Tuning an antibody Fv against a bacterial DUF4019 protein

The target, a bacterial DUF4019 domain-containing protein or one domain of it: MNEHDGQVDEARAAAEAWLAWVDRGDAHEAWRRASELFRRMVSEEKWRESLERAQLPVGRAVSRTFRSGTYTTELPGAPDGEYVVLEYATTFERKRNGVETVTMQREADGEWRLSGYYIR

The starting Fv: VH: QVQLVESGGGSVQPGRSLRLSCEASGFTSDESIMHWVRQPPGKGLEWVSSIFDYYDLTAYADSVKGRFTISRDNARNSLYLQMNSLRLEDTAFYYCAKDAWRKTRRRKVSSYWGQGTLVTVSS VL: QSVLTQPPSASGTPGQRVTISCSGSSSKFEDYLLYWYQQLPGTAPKLLIYRNDNRPSGVPDRFSGSRSGTSASLAISGLRSEDEADYYCAAYLGIFTGEHVFGTGTKVTVL

Predicted structure:
């Protein structure tokens, strides 16, 4: 039991709510619901292009299994804050052993919002 | 002993390709971001590309987008830069660099650089 | 591409304090994390400051970084002859975009 398991659980719930927008193919809502910092640094157009490029070789997610969540206050290349990095084992249409990495950032209102999404 | 060693530099004509390699040794399983940074002789540093171990994200400078591809081979502890459609302005020393973090609550950053390998693009 | 502007040169005598500025023109610069590198003649760069004001192990506390809005500074106190080098600021916010940019560089001369 980690001392941050409650924060990881909260961030995981928010991440899975956010992933539902990606699964529906709604790149606009996925971007709009991201953290303010993410939206300032990544335009919706760049987000859409990057998501399409990442999804093209693998297709859409078919199923996913939560693997881990790591709470941290310091991430490389990010301002100090509260973050949870979540990993999922994900089956995609064209890749059976994919990995989704979802980074959640706690914002000033106490809510966890998306600050990173990567497929590998 | 922590080391990064670049190789693969050389002289080529415009339009040709080169592949740079960077072999890492002596590193722990810390999380990292790896970079290619170039420096034209007598000039300043210019970031080329990065690959994030933690987020599996690649990024490129606008000047190389679509021509260069960064990749890594974790089994070999190696970083690569595939450089296609080389231009005169790509002439530079190319450095491999690694920013590494310990997996502790209050991480300390270490930055490691190789010696550089020269790429010369000329007619 | 974003540009980080530094003075081309700075100088001081041994024992003096030298300050090098780094400024960006984009409002995004306020969100980037600042790094500072030292490059001694003929060598690879060495990290002096990461994440605005943190020193890696082995970097003396006479090197300090600071940040205000769209501007950042590296201060070298107790200047020594071995500090004669080129100094670069760098900015990136890797978690989001991976975008990375180096400053124009400052040559520090110890008189």
């Amino acid at each position: 039991m980690n001392e941050h398991d409650g924060q990881v659980d909260e961030a995981r719930a928010a991440a899975e709510a956010w992933l539902a927008w990606v699964d529906r193919g709604d790149a606009h809502e996925a971007w709009r619901r991201a953290s303010e910092l993410f939206r300032r640094m990544v335009s919706e157009e760049k987000w859409r292009e990057s998501l399409e490029r990442a999804q093209l070789p693998v297709g859409r997610a078919v199923s996913r299994t939560f693997r881990s969540g790591t709470y941290t206050t310091e991430l490389p290349g990010a301002p100090d804050g509260e973050y949870v990095v979540l990993e999922y084992a994900t089956t995609f249409e064209r890749k059976r052993n994919g990995v989704e990495t979802v980074t959640m950032q706690r914002e000033a209102d106490g809510e966890w919002r998306l600050s990173g999404y990567y497929i590998r | 002993q922590v080391q990064l060693v670049e190789s693969g530099g050389g002289s080529v004509q415009p339009g040709r390709s080169l592949r740079l390699s960077c072999e890492a040794s002596g590193f722990t399983s810390d999380e990292s971001i790896m970079h290619w940074v170039r420096q034209p002789p007598g000039k300043g540093l210019e970031w080329v590309s990065s690959i994030f171990d933690y987020y599996d994200l690649t990024a490129y400078a606008d000047s190389v987008k679509g021509r260069f591809t960064i990749s890594r081979d974790n089994a070999r502890n190696s970083l690569y830069l595939q450089m296609n459609s080389l231009r005169l302005e790509d002439t530079a020393f190319y450095y491999c660099a690694k920013d590494a973090w310990r997996k502790t609550r209050r991480r300390k950053v270490s930055s490691y650089w190789g010696q550089g390998t020269l790429v010369t693009v000329s007619s | 591409q974003s540009v980080l502007t530094q003075p081309p040169s700075a100088s001081g005598t041994p024992g003096q304090r030298v300050t090098i500025s780094c400024s960006g023109s984009s409002s995004k610069f306020e969100d980037y994390l600042l790094y500072w590198y030292q490059q001694l003649p003929g060598t690879a760069p060495k990290l002096l400051i990461y994440r605005n004001d943190n020193r890696p192990s082995g970097v003396p506390d006479r090197f300090s970084g600071s940040r205000s809005g769209t501007s950042a500074s590296l201060a070298i106190s107790g200047l020594r002859s071995e500090d004669e080098a080129d100094y670069y600021c760098a900015a990136y916010l890797g978690i989001f975009t991976g975008e990375h940019v180096f400053g124009t560089g400052t040559k520090v001369t110890v008189l």

The site spans a helical patch (L37, F38, R40, M41), a loop from T73 to D80, and a sheet face that includes V85, S115, Y118 and R120. Binder residues are marked HC (heavy chain) or LC (light chain) and numbered sequentially along each chain; unmarked residues are the target's. All structures and outcomes are predictions from a modeled interface, with nothing measured. Each design is made from, and compared with, the best so far, called the parent.

1. LC F96V changes a CDR-L3 ring that rests against L37, F38 and S115. The swap likely disfavors complex formation, and the parent stays. The model cannot place the variant reliably; valine may be too short to fill this greasy patch.

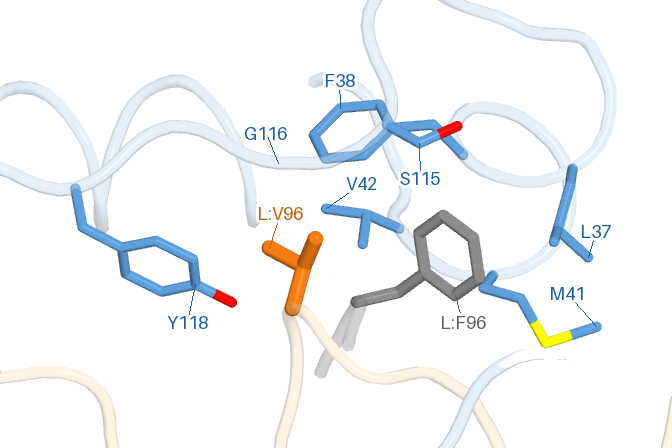
LC F96V near target L37, F38, M41 and S115, with the old side chain gray, the new one orange and the target blue. Only one of the repeated predictions is pictured each time, with dashes for its possible hydrogen bonds; the text follows the consensus of the predictions, so the two can differ.

2. HC R105H, LC Y32L and LC R51N come together. HC R105 has no steady partner, LC Y32 touches M41, and LC R51 pairs with D80 while hydrogen-bonding to the L75 and A78 backbone. The substitutions reduce predicted affinity and are dropped. No dependable pose emerges. Losing the charge opposite D80 is one plausible cause.

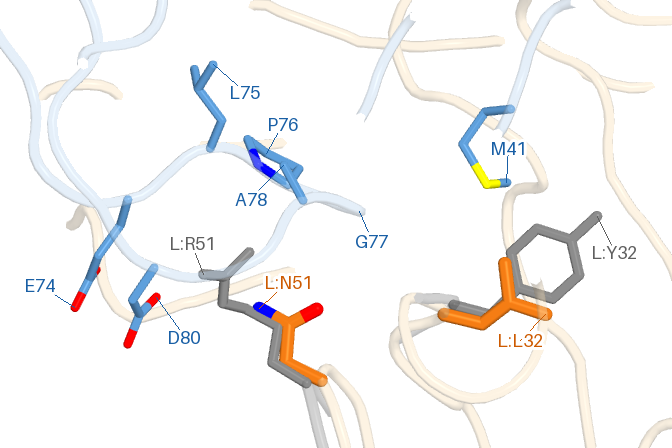
LC R51N and LC Y32L near target M41, L75, A78 and D80.

3. LC L33G removes a CDR-L1 side chain lying along G77, A78 and P79. Think of it as a predicted downgrade to binding, so leucine stays. The docking is uncertain, but glycine presumably leaves this stretch of loop uncovered.

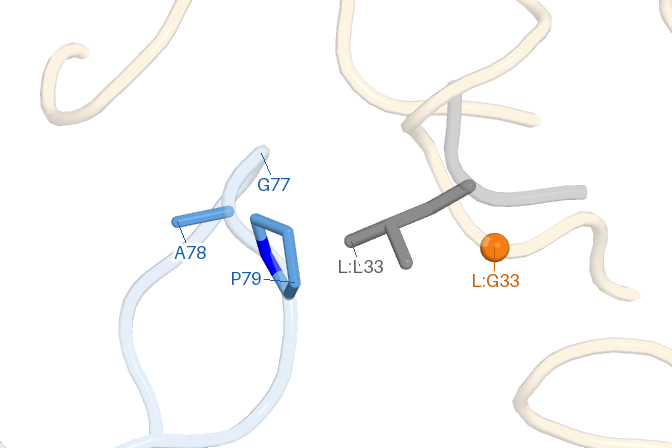
LC L33G beside target G77, A78 and P79.

4. HC R105Y, LC L93M and LC G94T alter one unengaged residue and two in CDR-L3: LC L93 touches M41, and LC G94 makes a backbone hydrogen bond with G77. Together they make modeled binding weaker, and the parent stands. The pose is unresolved, though a branched threonine could crowd the close approach that glycine allows.

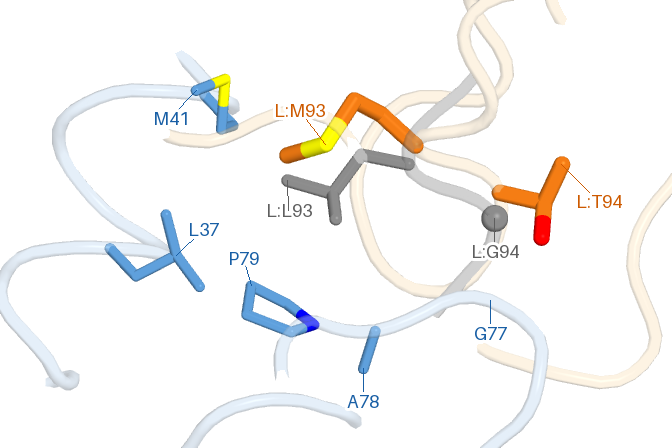
LC L93M and LC G94T near target M41 and G77.

5. HC Y54T, LC L33R and LC Y92K replace residues touching V85, the G77–P79 stretch and G77, respectively. The predicted verdict is an impaired binder, which is set aside. With no trustworthy structure, we can only suspect that two new charges suit this uncharged stretch of loop poorly.

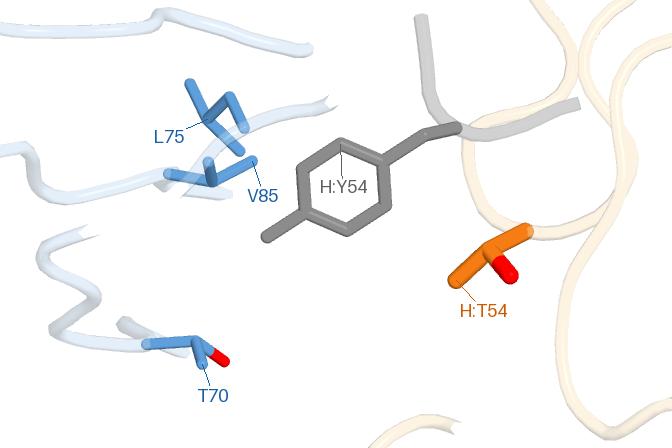
HC Y54T near target T70, L75 and V85.

6. HC F52L changes a residue without steady contacts, while LC K28N and LC Y32F change two that flank M41. The design classes as strongly affinity-enhancing in the model and becomes the parent. LC N28 hydrogen-bonds to the M41 backbone, LC F32 keeps its M41 contact, and HC L52 remains unengaged. The pose shifts, bringing HC R102 to E74 and LC I95 to L37 and M41, while HC Y55 leaves Y118. A better fit around M41 may explain the gain, but no swap is tested alone.

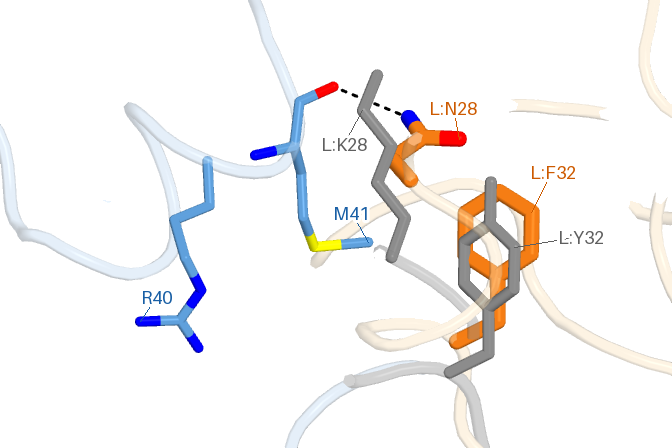
LC K28N and LC Y32F beside target R40 and M41.

7. HC D56G removes a CDR-H2 carboxylate that forms a salt bridge with R120. It likely leaves complex formation about unaffected, and the parent stays. The glycine backbone hydrogen-bonds to R120, and LC F96 gains Y118, perhaps offsetting the lost charge pair.

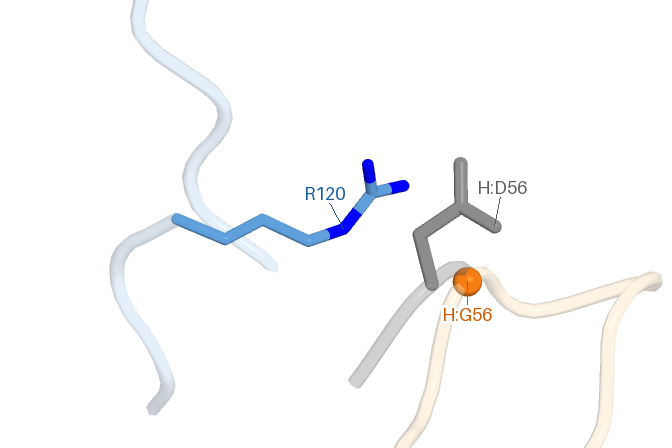
HC D56G beside target R120.

8. HC R102K, LC R51T and LC Y92M change the salt-bridge partners of E74 and D80 and a ring against P76 and G77. The substitutions sharply reduce predicted affinity and are discarded. The model settles on no clear pose. Lysine keeps its charge but threonine cannot pair with D80, making LC R51T a suspect.

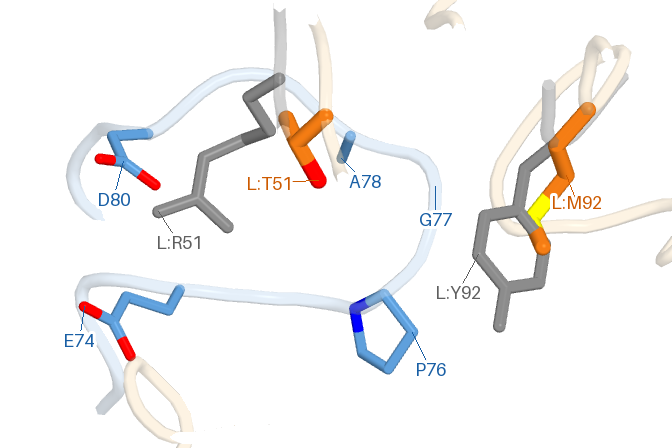
LC Y92M and LC R51T near target P76, G77 and D80.

9. LC D31Y replaces a CDR-L1 aspartate that touches L37 and M41 and forms a salt bridge with R40. Think of it as a large predicted upgrade, giving a new parent. The tyrosine lies against L37 and R40. The pose shifts, with LC I95 moving from L37 to L75 and HC R102 losing E74. A broad ring over leucine and the arginine's long side chain seems worth more here than the charge pair.

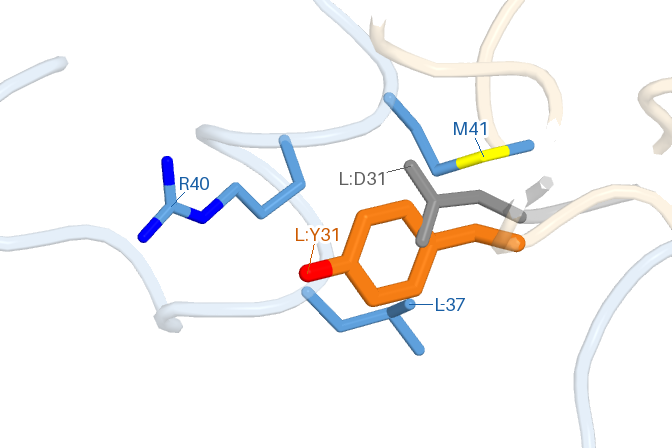
LC D31Y beside target L37, R40 and M41.

10. LC R51Y changes the CDR-L2 arginine that holds D80 and the A78 backbone. It makes modeled binding much weaker, so arginine stays. No reliable pose results. Like asparagine and threonine earlier, tyrosine lacks a positive charge, and this single swap suggests that the D80 salt bridge matters.

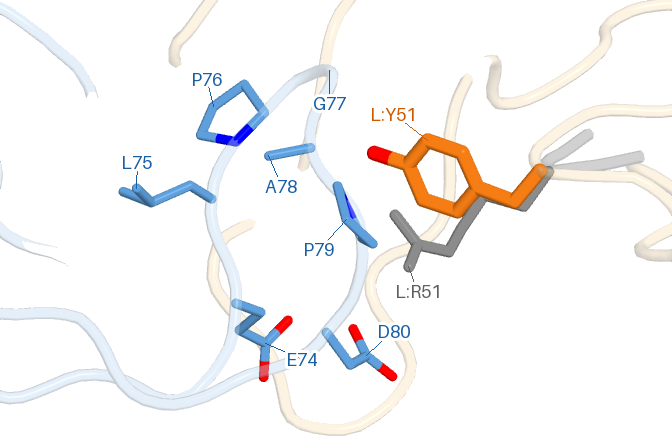
LC R51Y near target A78, P79 and D80.

11. HC D56G returns with HC L57I and HC T104S. HC D56 now only grazes R120, HC L57 touches Y118, and HC T104 has no steady partner. The predicted verdict is an improved binder, and all three carry forward. HC G56 brushes Y118 and R120, HC I57 keeps Y118, and HC S104 stays unengaged. The LC G94 backbone gains a hydrogen bond to Y118, and LC I95 gains P76. The interface may settle better around Y118, though the credit cannot be divided.

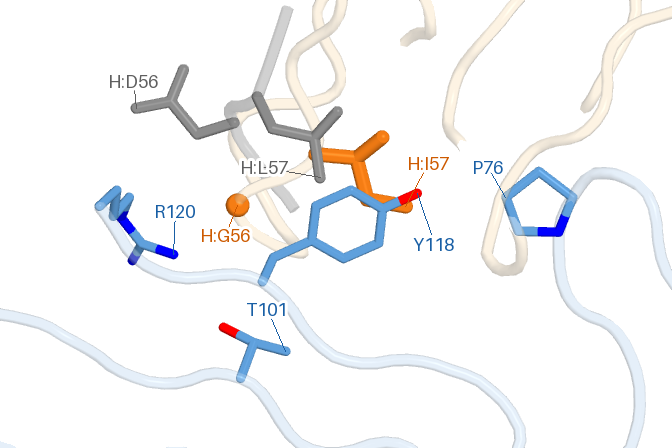
HC D56G and HC L57I near target Y118 and R120.

12. LC L93W, LC I95M and LC F96I rework CDR-L3. LC L93 grazes M41 and G77. LC I95 touches L75, P76, A78 and S115, with backbone hydrogen bonds to P76 and Y118, and LC F96 covers L37, F38, M41, G77 and A78. The model classes this design as strongly affinity-reducing, and the parent remains. LC W93 meets M41, LC M95 loses A78, S115 and Y118 but reaches V85, and LC I96 picks up S115 and Y118. LC N28 loses its hydrogen bond to M41. Much contact survives, so shape may matter beyond greasiness.

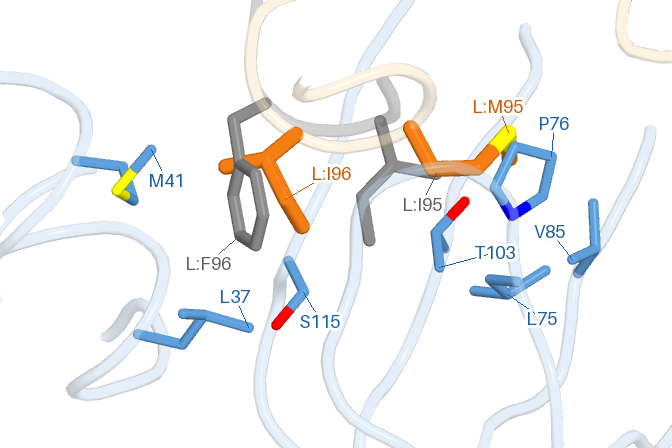
LC F96I and LC I95M near target L37, M41, L75, P76 and S115.

13. HC I57M, LC Y31F and LC G94K come next. HC I57 touches Y118, and the LC G94 backbone hydrogen-bonds to it. LC Y31 covers L37, R40 and M41 and now hydrogen-bonds to R40. The swaps likely disfavor complex formation heavily and are not kept. In a shifted pose, HC M57 retains Y118, LC F31 loses M41 and the R40 hydrogen bond, and LC K94 loses Y118, only skimming M41 and P76. Either lost hydrogen bond could contribute.

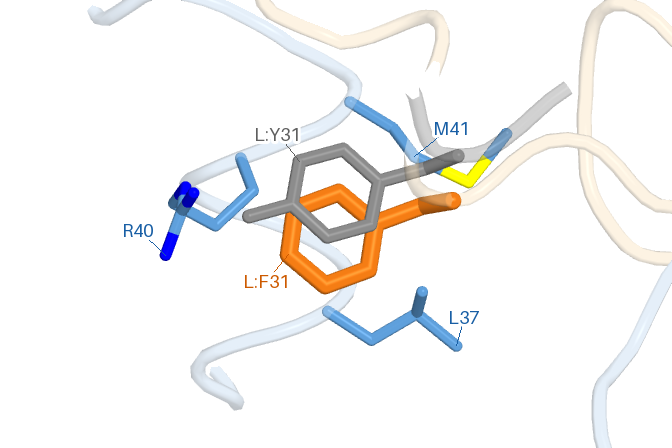
LC Y31F beside target L37, R40 and M41.

14. HC D53G changes a residue grazing R120, HC Y55W a ring against L75 and V85, and HC W101Y a ring against L75 and P76. The substitutions greatly reduce predicted affinity, leaving the parent in place. The pose shifts and HC G53 has no steady partner. HC W55 keeps V85 and gains E87 and a backbone hydrogen bond to R120, while HC Y101 keeps P76. Both rings leave L75, which may outweigh the gains.

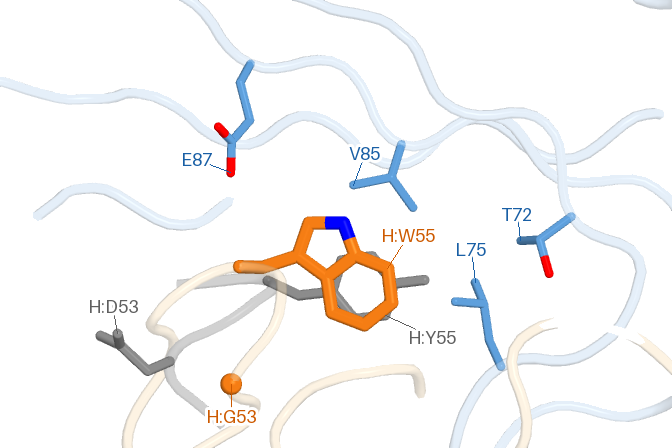
HC Y55W and HC D53G near target L75, V85 and E87.

15. LC N28D, LC G94F and LC F96I alter the hydrogen-bond partners of M41 and Y118 and the ring over the helical patch. Think of them as a large predicted downgrade; none is kept. LC D28 still touches M41 but loses its hydrogen bond, probably because a carboxylate cannot donate one. The LC F94 backbone bonds to G77 in place of Y118, and LC I96 loses M41 and G77. A looser hold on M41 is one possible explanation.

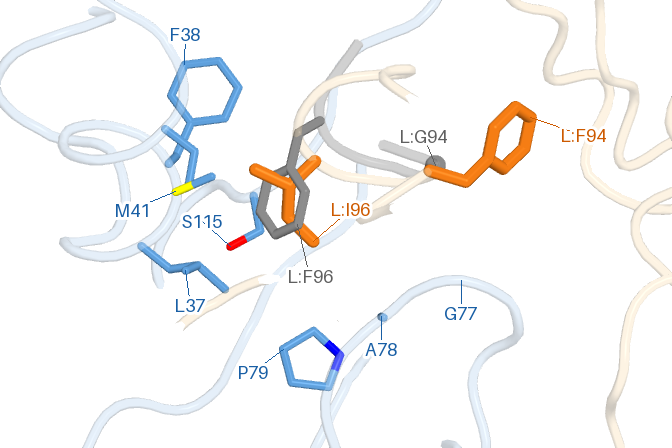
LC F96I and LC G94F near target L37, F38, M41 and G77.

The best is design 11, predicted with a confident interface to bind far better than the start. It carries HC F52L, D56G, L57I and T104S, and LC K28N, D31Y and Y32F.

Its sequence: VH: QVQLVESGGGSVQPGRSLRLSCEASGFTSDESIMHWVRQPPGKGLEWVSSILDYYGITAYADSVKGRFTISRDNARNSLYLQMNSLRLEDTAFYYCAKDAWRKSRRRKVSSYWGQGTLVTVSS VL: QSVLTQPPSASGTPGQRVTISCSGSSSNFEYFLLYWYQQLPGTAPKLLIYRNDNRPSGVPDRFSGSRSGTSASLAISGLRSEDEADYYCAAYLGIFTGEHVFGTGTKVTVL

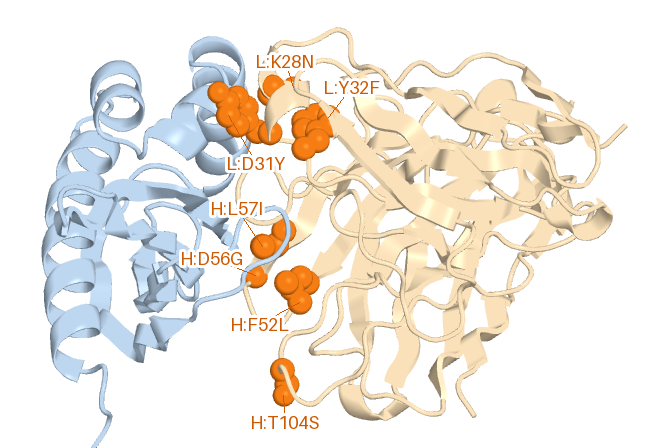
The final complex, target pale blue and binder pale orange, with side chains that differ from the start as orange spheres.

Against the helical patch, the predictions favor aromatic rings: tyrosine at LC 31 over L37 and R40, and phenylalanine at LC 96 over L37, F38 and M41. Along the loop they favor arginine at LC 51 for D80 and leucine at LC 33 for A78. Evidence from grouped swaps, which is less certain, supports asparagine at LC 28 for the M41 backbone, glycine at LC 94 near Y118, and LC I95, HC Y55 and HC W101 around L75 and P76. The predictions argue against shrinking LC 33 or LC 96, removing the charge at LC 51, and, more tentatively, enlarging LC 94 or uncovering L75. Salt bridges need judging one by one: those to R40 and R120 appear replaceable, while the one to D80 appears worth protecting.